Q: A binder has to shield a target's greasy side chains from water while leaving no nearby charge buried without a partner. Here an 83-residue minibinder faces that problem on a DUF4332 domain-containing protein from Prochlorococcus.

The target sequence is: MNNKSLLKDLPKNFYQEEKILISNNIKTWDSLLSISDEEINHLIYGSLGSVRNLKRLKCIAYFICTLDIQLNEAALLMHSGLISNKAISRLTPQELVQKTGRFERILRTGRIPIIDLKKAHFLIEKAKKTLLDLPKSY

The starting binder is: MSEREKLRRAFEKARRITKAYFEAKGREDVAERLDRLYSVVLKVGPVESGFESAEDGLDTAFFLFGDEFTREDYEEVLRRIRS

This is the structural model for those sequences.
Amino acid sequence: MNNKSLLKDLPKNFYQEEKILISNNIKTWDSLLSISDEEINHLIYGSLGSVRNLKRLKCIAYFICTLDIQLNEAALLMHSGLISNKAISRLTPQELVQKTGRFERILRTGRIPIIDLKKAHFLIEKAKKTLLDLPKSY
Amino acid sequence: MSEREKLRRAFEKARRITKAYFEAKGREDVAERLDRLYSVVLKVGPVESGFESAEDGLDTAFFLFGDEFTREDYEEVLRRIRS
């Protein structure tokens, strides 16, 4: 069983969106990644959730699926303004650590950084690899 | 008024609302930390910080710092920011 594939234990600011996704049988990050913007608009209509938050969760799904990382790491990338593997691939490990740790330091969480230099090296190399595996247009 | 300036003003409003809310609840510690987050975002610029709406600052704080306030706090502050 692949625990990373299950859409659960979302950050609490996505509470409404988690309920919407589960109630519509979208229970894996893969399945969320595959829904279109039109489907997102449909899911949100008349609900307490937001299109913006579903798109943000889709960004998280993208990172989980393509970088094979945990939810908290993917969420931190998204919250740091890094919205694609291309954006990550352009950074040095030091730049990635600085961008992803900035708000943790401001808020004085007291926690070990979610993304350290070792993790940053891994993420950048993985992101570059995913760009090499993209289909070429004819 | 430019879209950059509109977003900046929205962040200034979010900063004031968030601070006032937690101060009214006697949570000066939370108010100070969130005010610091907003201050840095406003100094750098919301767009430059990767934000698309005033709500983004609160969402980031809730992700990183959510054990310090409840889902009810988040929803009420969000409601006030939107109004």
């Amino acid at each position: 069983m692949n625990n990373k594939s299950l859409l659960k234990d979302l950050p609490k600011n996505f509470y409404q969106e988690e309920k919407i996704l589960i109630s519509n049988n979208i229970k894996t990050w893969d399945s969320l990644l595959s829904i279109s913007d039109e489907e997102i608009n449909h899911l949100i209509y008349g609900s307490l959730g937001s299109v913006r938050n579903l798109k943000r969760l889709k960004c998280i799904a993208y990172f989980i699926c393509t970088l094979d990382i945990q939810l908290n790491e993917a969420a931190l990338l998204m919250h740091s303004g890094l919205i694609s593997n291309k954006a990550i691939s352009r950074l040095t490990p030091q730049e990635l650590v600085q961008k992803t740790g900035r708000f943790e330091r401001i808020l004085r969480t007291g926690r070990i950084p979610i993304i350290d230099l070792k993790k940053a090296h891994f993420l950048i190399e993985k992101a570059k690899k995913t760009l090499l595996d993209l289909p070429k247009s004819y | 008024m430019s879209e950059r300036e509109k977003l900046r003003r929205a962040f200034e409003k979010a900063r004031r609302i968030t601070k006032a809310y937690f101060e009214a609840k006697g949570r000066e510690d939370v108010a100070e930390r969130l005010d610091r987050l907003y201050s840095v975002v406003l100094k750098v610029g919301p767009v430059e910080s990767g934000f698309e709406s005033a709500e983004d600052g609160l969402d980031t704080a809730f992700f990183l710092f959510g054990d310090e306030f409840t889902r009810e706090d988040y929803e009420e502050v969000l409601r006030r920011i939107r109004s």

What kind of evidence do we have?

A: Every structure and every effect on binding is computed, and none is measured. Each variant is compared with the current lead, initially the starting binder.

Q: Binder A61, in helix 3, only grazes target L107. Does A61R reduce affinity?

A: Yes, predicted affinity falls sharply, and no reliable binding pose emerges. A long, charged arginine may not fit where alanine does.

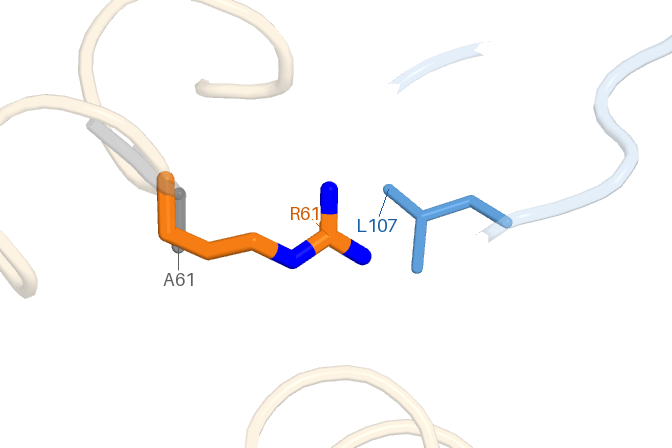
A61R beside target L107, with the old side chain gray, the new one orange and target residues blue. In every panel, a dashed line is a polar contact in that particular model; a bond that most other predictions lack is treated as absent in the text.

Q: Binder R33, in helix 2, brushes target L107 and R108. Tell me whether R33H gains or loses affinity.

A: It loses a great deal of predicted affinity, and its placement is uncertain. Arginine's reach may matter, though such faint contacts explain little.

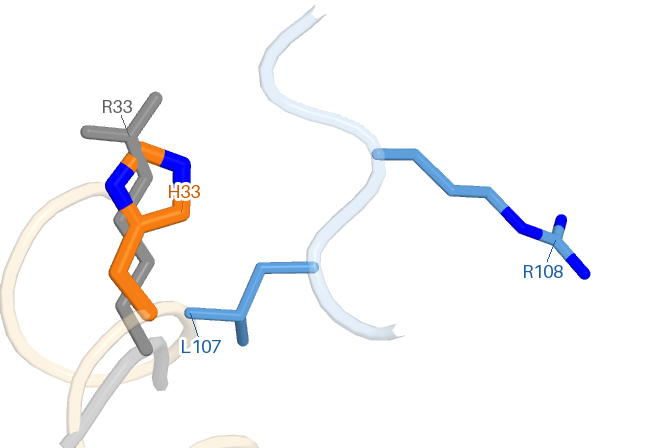
R33H beside target L107 and R108.

Q: Binder F63, in helix 3, nestles among target P11, A75, L76 and H79. Does F63L represent an improvement?

A: No, a large predicted regression, with no dependable pose. Leucine probably cannot fill this pocket as the aromatic ring does.

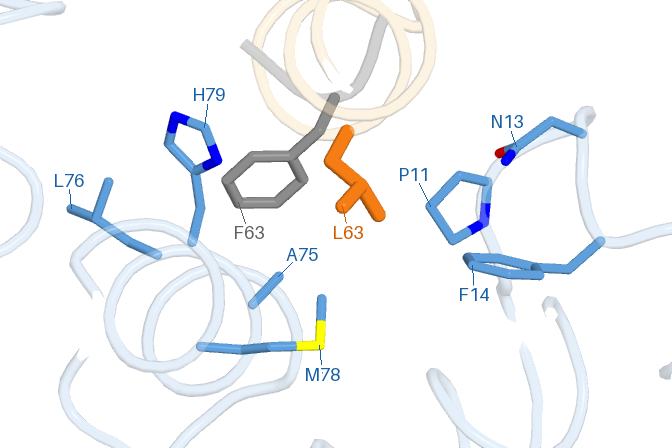
F63L among target residues including P11, A75, L76 and H79.

Q: R33H+S49T pairs the histidine with a replacement at binder S49, a loop residue that skims target R102. Should it go into affinity maturation?

A: No; it is predicted to undermine binding badly, and the complex is again ill defined. R33H does that alone, so S49T's own effect is unclear.

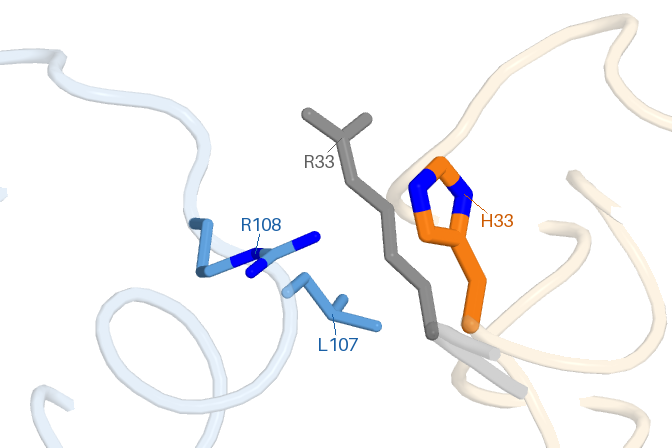
R33H, from R33H+S49T, beside target L107 and R108.

Q: Binder F51, in a loop, rests against target F103. Does F51Y reduce affinity?

A: Yes, computed affinity drops steeply, leaving no trustworthy pose. Tyrosine adds only a hydroxyl, which may be crowded or lack a hydrogen-bond partner here.

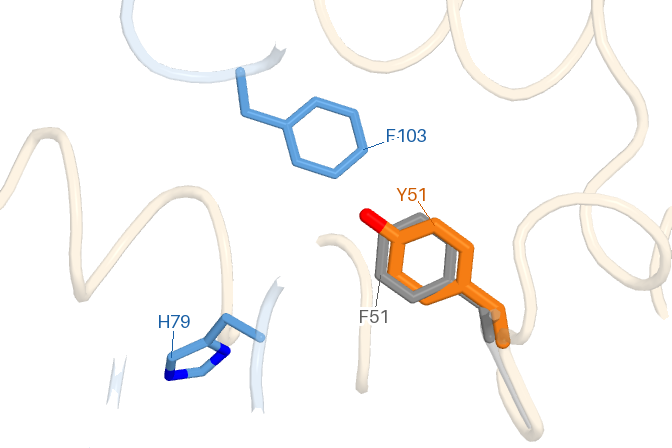
F51Y laid onto the earlier design's pose, with target H79 and F103.

Q: Binder R36, in helix 2, lies against target I106. Does R36E gain or lose affinity?

A: It loses heavily in the prediction, and its position is unresolved. Glutamate offers a shorter hydrocarbon stretch to I106 and reverses the charge; either could be responsible.

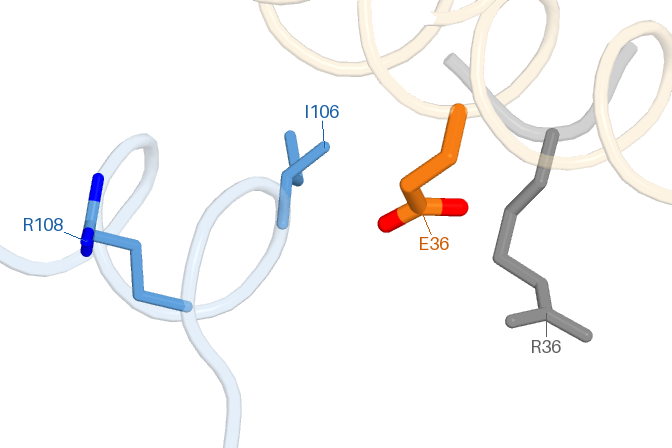
R36E beside target I106 and R108.

Q: Binder Y74, in helix 4, leans on target N13. Is Y74S an improvement?

A: No, a major predicted regression, without a clear binding mode. Serine is probably too short to cover N13 as the ring does.

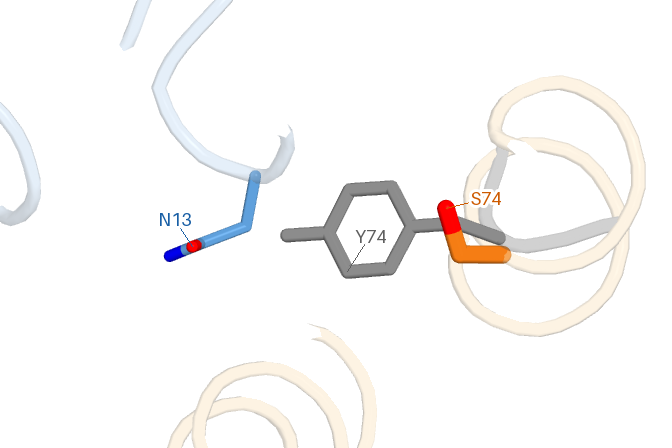
Y74S laid onto the earlier design's pose, with target N13.

Q: Binder L37, in helix 2, contacts target F103 and L107. Should L37F go into affinity maturation?

A: Yes; it is predicted to boost binding greatly and becomes the current lead. F37 keeps both partners, and its larger ring probably fills the space more completely. Binder R33 now meets target I106 and binder S49 meets target F103, while binder T60 shifts its packing from target F103 to H79.

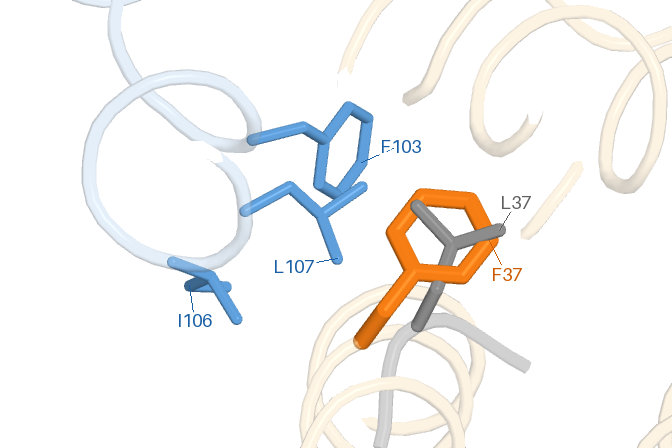
L37F beside target F103, I106 and L107.

Q: In binder helix 3, D59 touches target N13 and forms salt bridges with R52 and R56, while binder T60 touches and hydrogen-bonds to target H79. Does D59L+T60L reduce affinity?

A: Yes, predicted affinity falls a long way. The new L59 meets target P11 and F14, and the new L60 meets target H79 and F103. Binder R33 loses target I106, and binder R71 loses target Y15. Greasy contacts apparently cannot repay the lost polar bonds or added bulk, though neither replacement can be blamed alone.

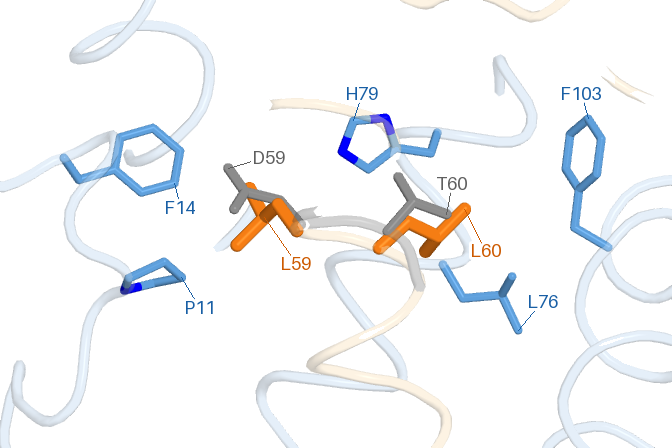
D59L+T60L, with the old binder laid onto the new pose, beside target P11, F14, H79 and F103.

Q: Binder Y38, in helix 2, has no consistent target contact. Tell me whether Y38F gains or loses affinity.

A: It loses much of its predicted affinity, though F38 makes no lasting contact either. Binder R33 and R36 lose target I106, and binder S49 loses target F103, while binder L64 gains a backbone hydrogen bond to target R111. The hydroxyl might support the binder's own structure, but direct contacts give no explanation.

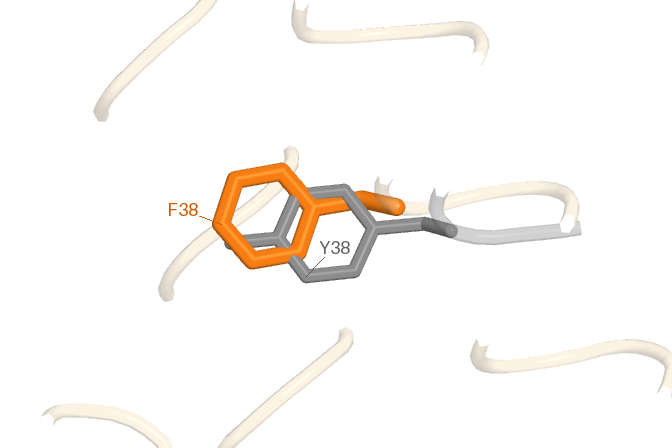
Y38F, with no target residue close enough to draw.

Q: Binder T60 still hydrogen-bonds to target H79, including its backbone. Does T60Q represent an improvement?

A: No, a severe predicted regression, with no settled pose. Glutamine can also form hydrogen bonds, so its length is the likelier problem.

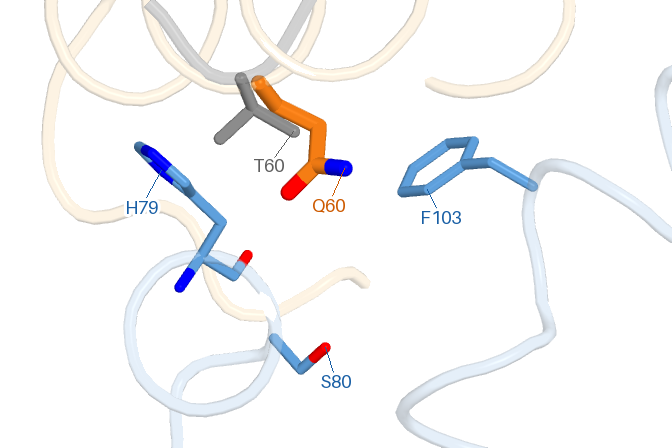
T60Q beside target H79, S80 and F103.

Q: T60A+F65L changes that threonine and binder F65, a helix 3 residue against target L107. Should the pair go into affinity maturation?

A: Yes; modelled binding improves, and both replacements join L37F in the current lead. A60 touches target H79 without the hydrogen bonds, and L65 keeps target L107. Binder L34 now reaches L107 too, and binder R33 trades target I106 for a hydrogen bond to L107's backbone. Binder D59 loses its salt bridge to target R56. Smaller side chains may let the surfaces settle together, but the credit belongs to the pair.

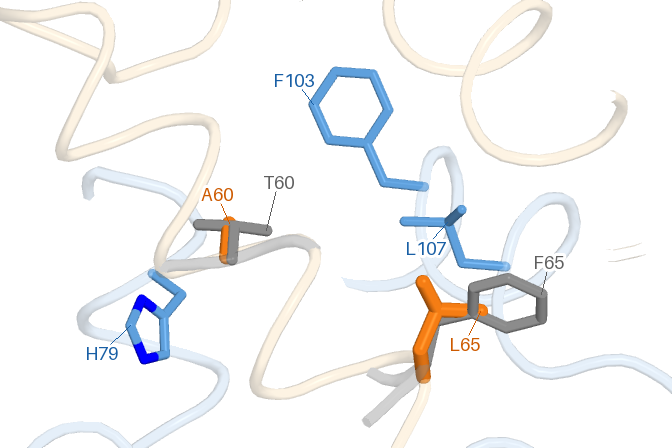
T60A+F65L beside target H79, F103 and L107.

Q: Binder L34, in helix 2, touches target L107, and binder R71, in helix 4, lies against target Y15. Does L34W+R71V reduce affinity?

A: Yes, the predicted reduction is large. W34 finds no stable target contact, V71 touches target K12 instead, and binder V40 picks up target R102. Tryptophan may be too bulky, or valine too short to reach Y15; the effects cannot be separated.

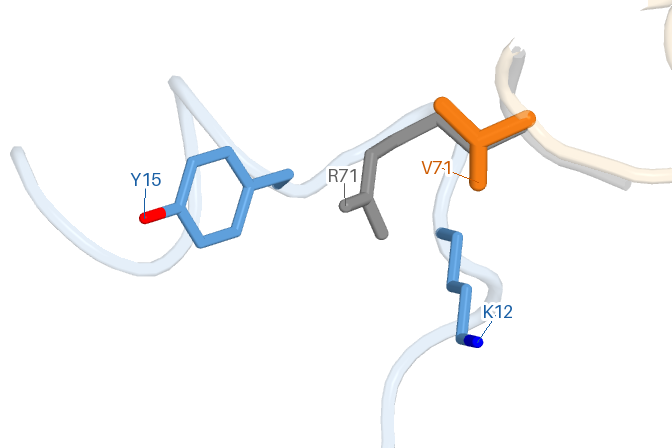
R71V, from L34W+R71V, beside target K12 and Y15.

Q: In helix 3, binder D56 forms salt bridges with target R52 and R56, and binder L65 touches target L107. Does D56N+L65I gain or lose affinity?

A: Neither; predicted affinity is about unchanged, so the current lead stays. N56 hydrogen-bonds to both arginines and rests against R56, plausibly substituting for the salt bridges. I65 keeps target L107, although binder L34 loses it.

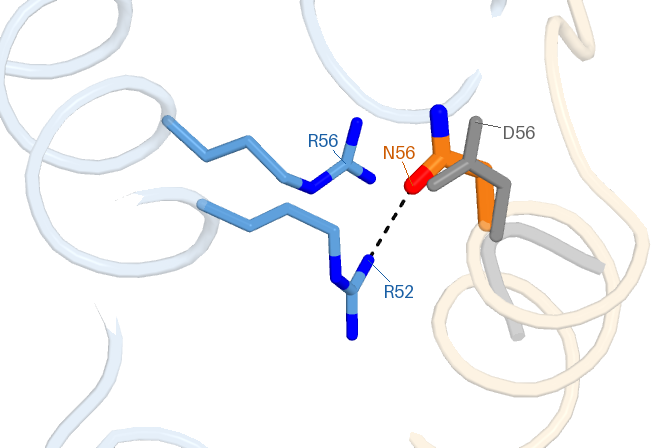
D56N, from D56N+L65I, beside target R52 and R56.

Q: Binder A60 sits against target H79. Is A60Q an improvement?

A: No, a large computed regression, even though Q60 touches both target H79 and F103. Glutamine now fares poorly against both threonine and alanine, suggesting that space here is tight.

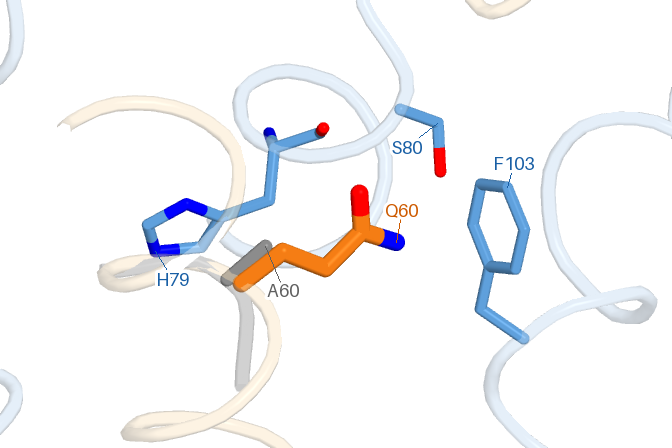
A60Q beside target H79, S80 and F103.

Q: Binder F69, in a loop, has no regular contact with the target. Should F69V go into affinity maturation?

A: Yes; it is expected to boost binding and enters the current lead. V69 only grazes target K12, while binder F62 loses its contact with that lysine. A smaller residue might let the loop adjust, but the contacts do not explain the gain.

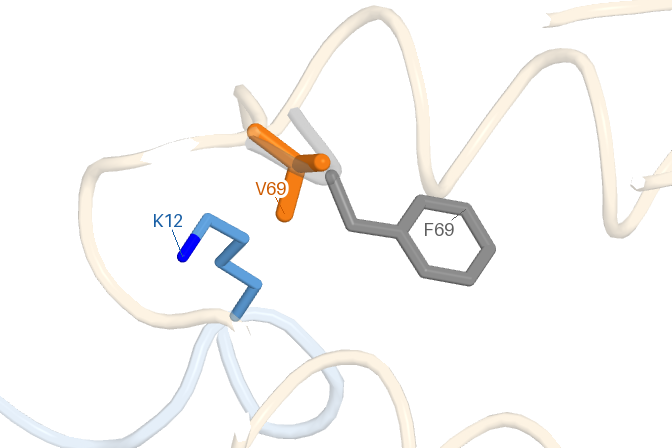
F69V beside target K12.

Q: Binder R33 lies against target L107 and hydrogen-bonds to its backbone, while binder E68, in a loop, just brushes L107. Does R33K+E68D reduce affinity?

A: No, it leaves predicted affinity about as is, and the current lead stays. K33 keeps target L107 and hydrogen-bonds to target T109. D68 has no persistent contact, and binder L34 loses L107. Lysine may preserve the length and positive charge that histidine lacks, although histidine was tried in an earlier background.

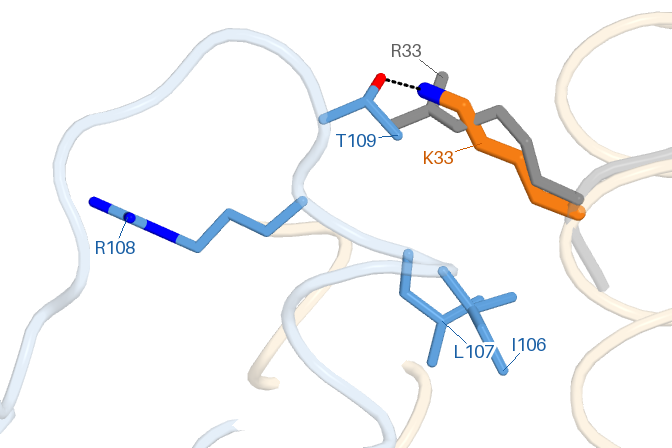
R33K, from R33K+E68D, beside target I106, L107, R108 and T109.

Q: Which design ranks highest overall?

A: The one carrying L37F+T60A+F65L+F69V. Its predicted binding is far better than the starting binder's, and its interface is modelled with confidence.

Its sequence is: MSEREKLRRAFEKARRITKAYFEAKGREDVAERLDRFYSVVLKVGPVESGFESAEDGLDAAFFLLGDEVTREDYEEVLRRIRS

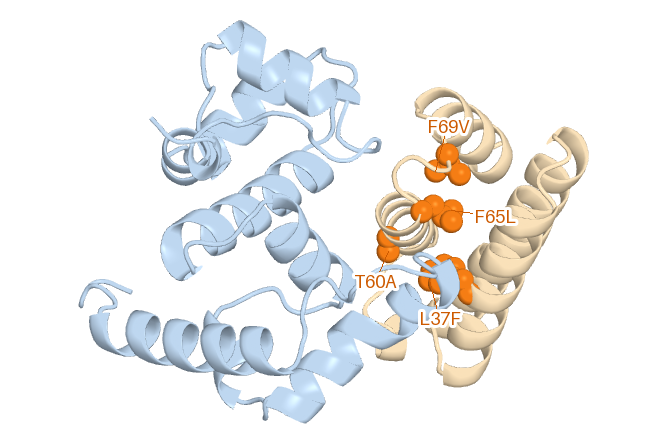
The whole final complex, with the target pale blue, the binder pale orange and side chains that differ from the start as orange spheres.

Q: What does this target want from a binder?

A: The predictions favor close hydrophobic cover for target F103, I106 and L107. Binder F37 supplies it with L34, V40, V41, F51, L64 and L65, and phenylalanine is preferred to leucine at 37 and to tyrosine at 51. They also favor an aromatic ring at binder 63, in the pocket lined by target P11, A75, L76 and H79, and a small residue at binder 60.

Around that core, they favor long, positive side chains at binder 33 and 36, and polar partners for target R52 and R56 at binder 56 and 59, where asparagine appears tolerable at 56. Binder Y74 is best kept against target N13, and probably binder R71 against target Y15.

They disfavor glutamine at binder 60, arginine at 61, histidine at 33 and glutamate at 36. Binder positions with little target contact matter too: the predictions favor valine over phenylalanine at 69, and argue against removing the hydroxyl from Y38.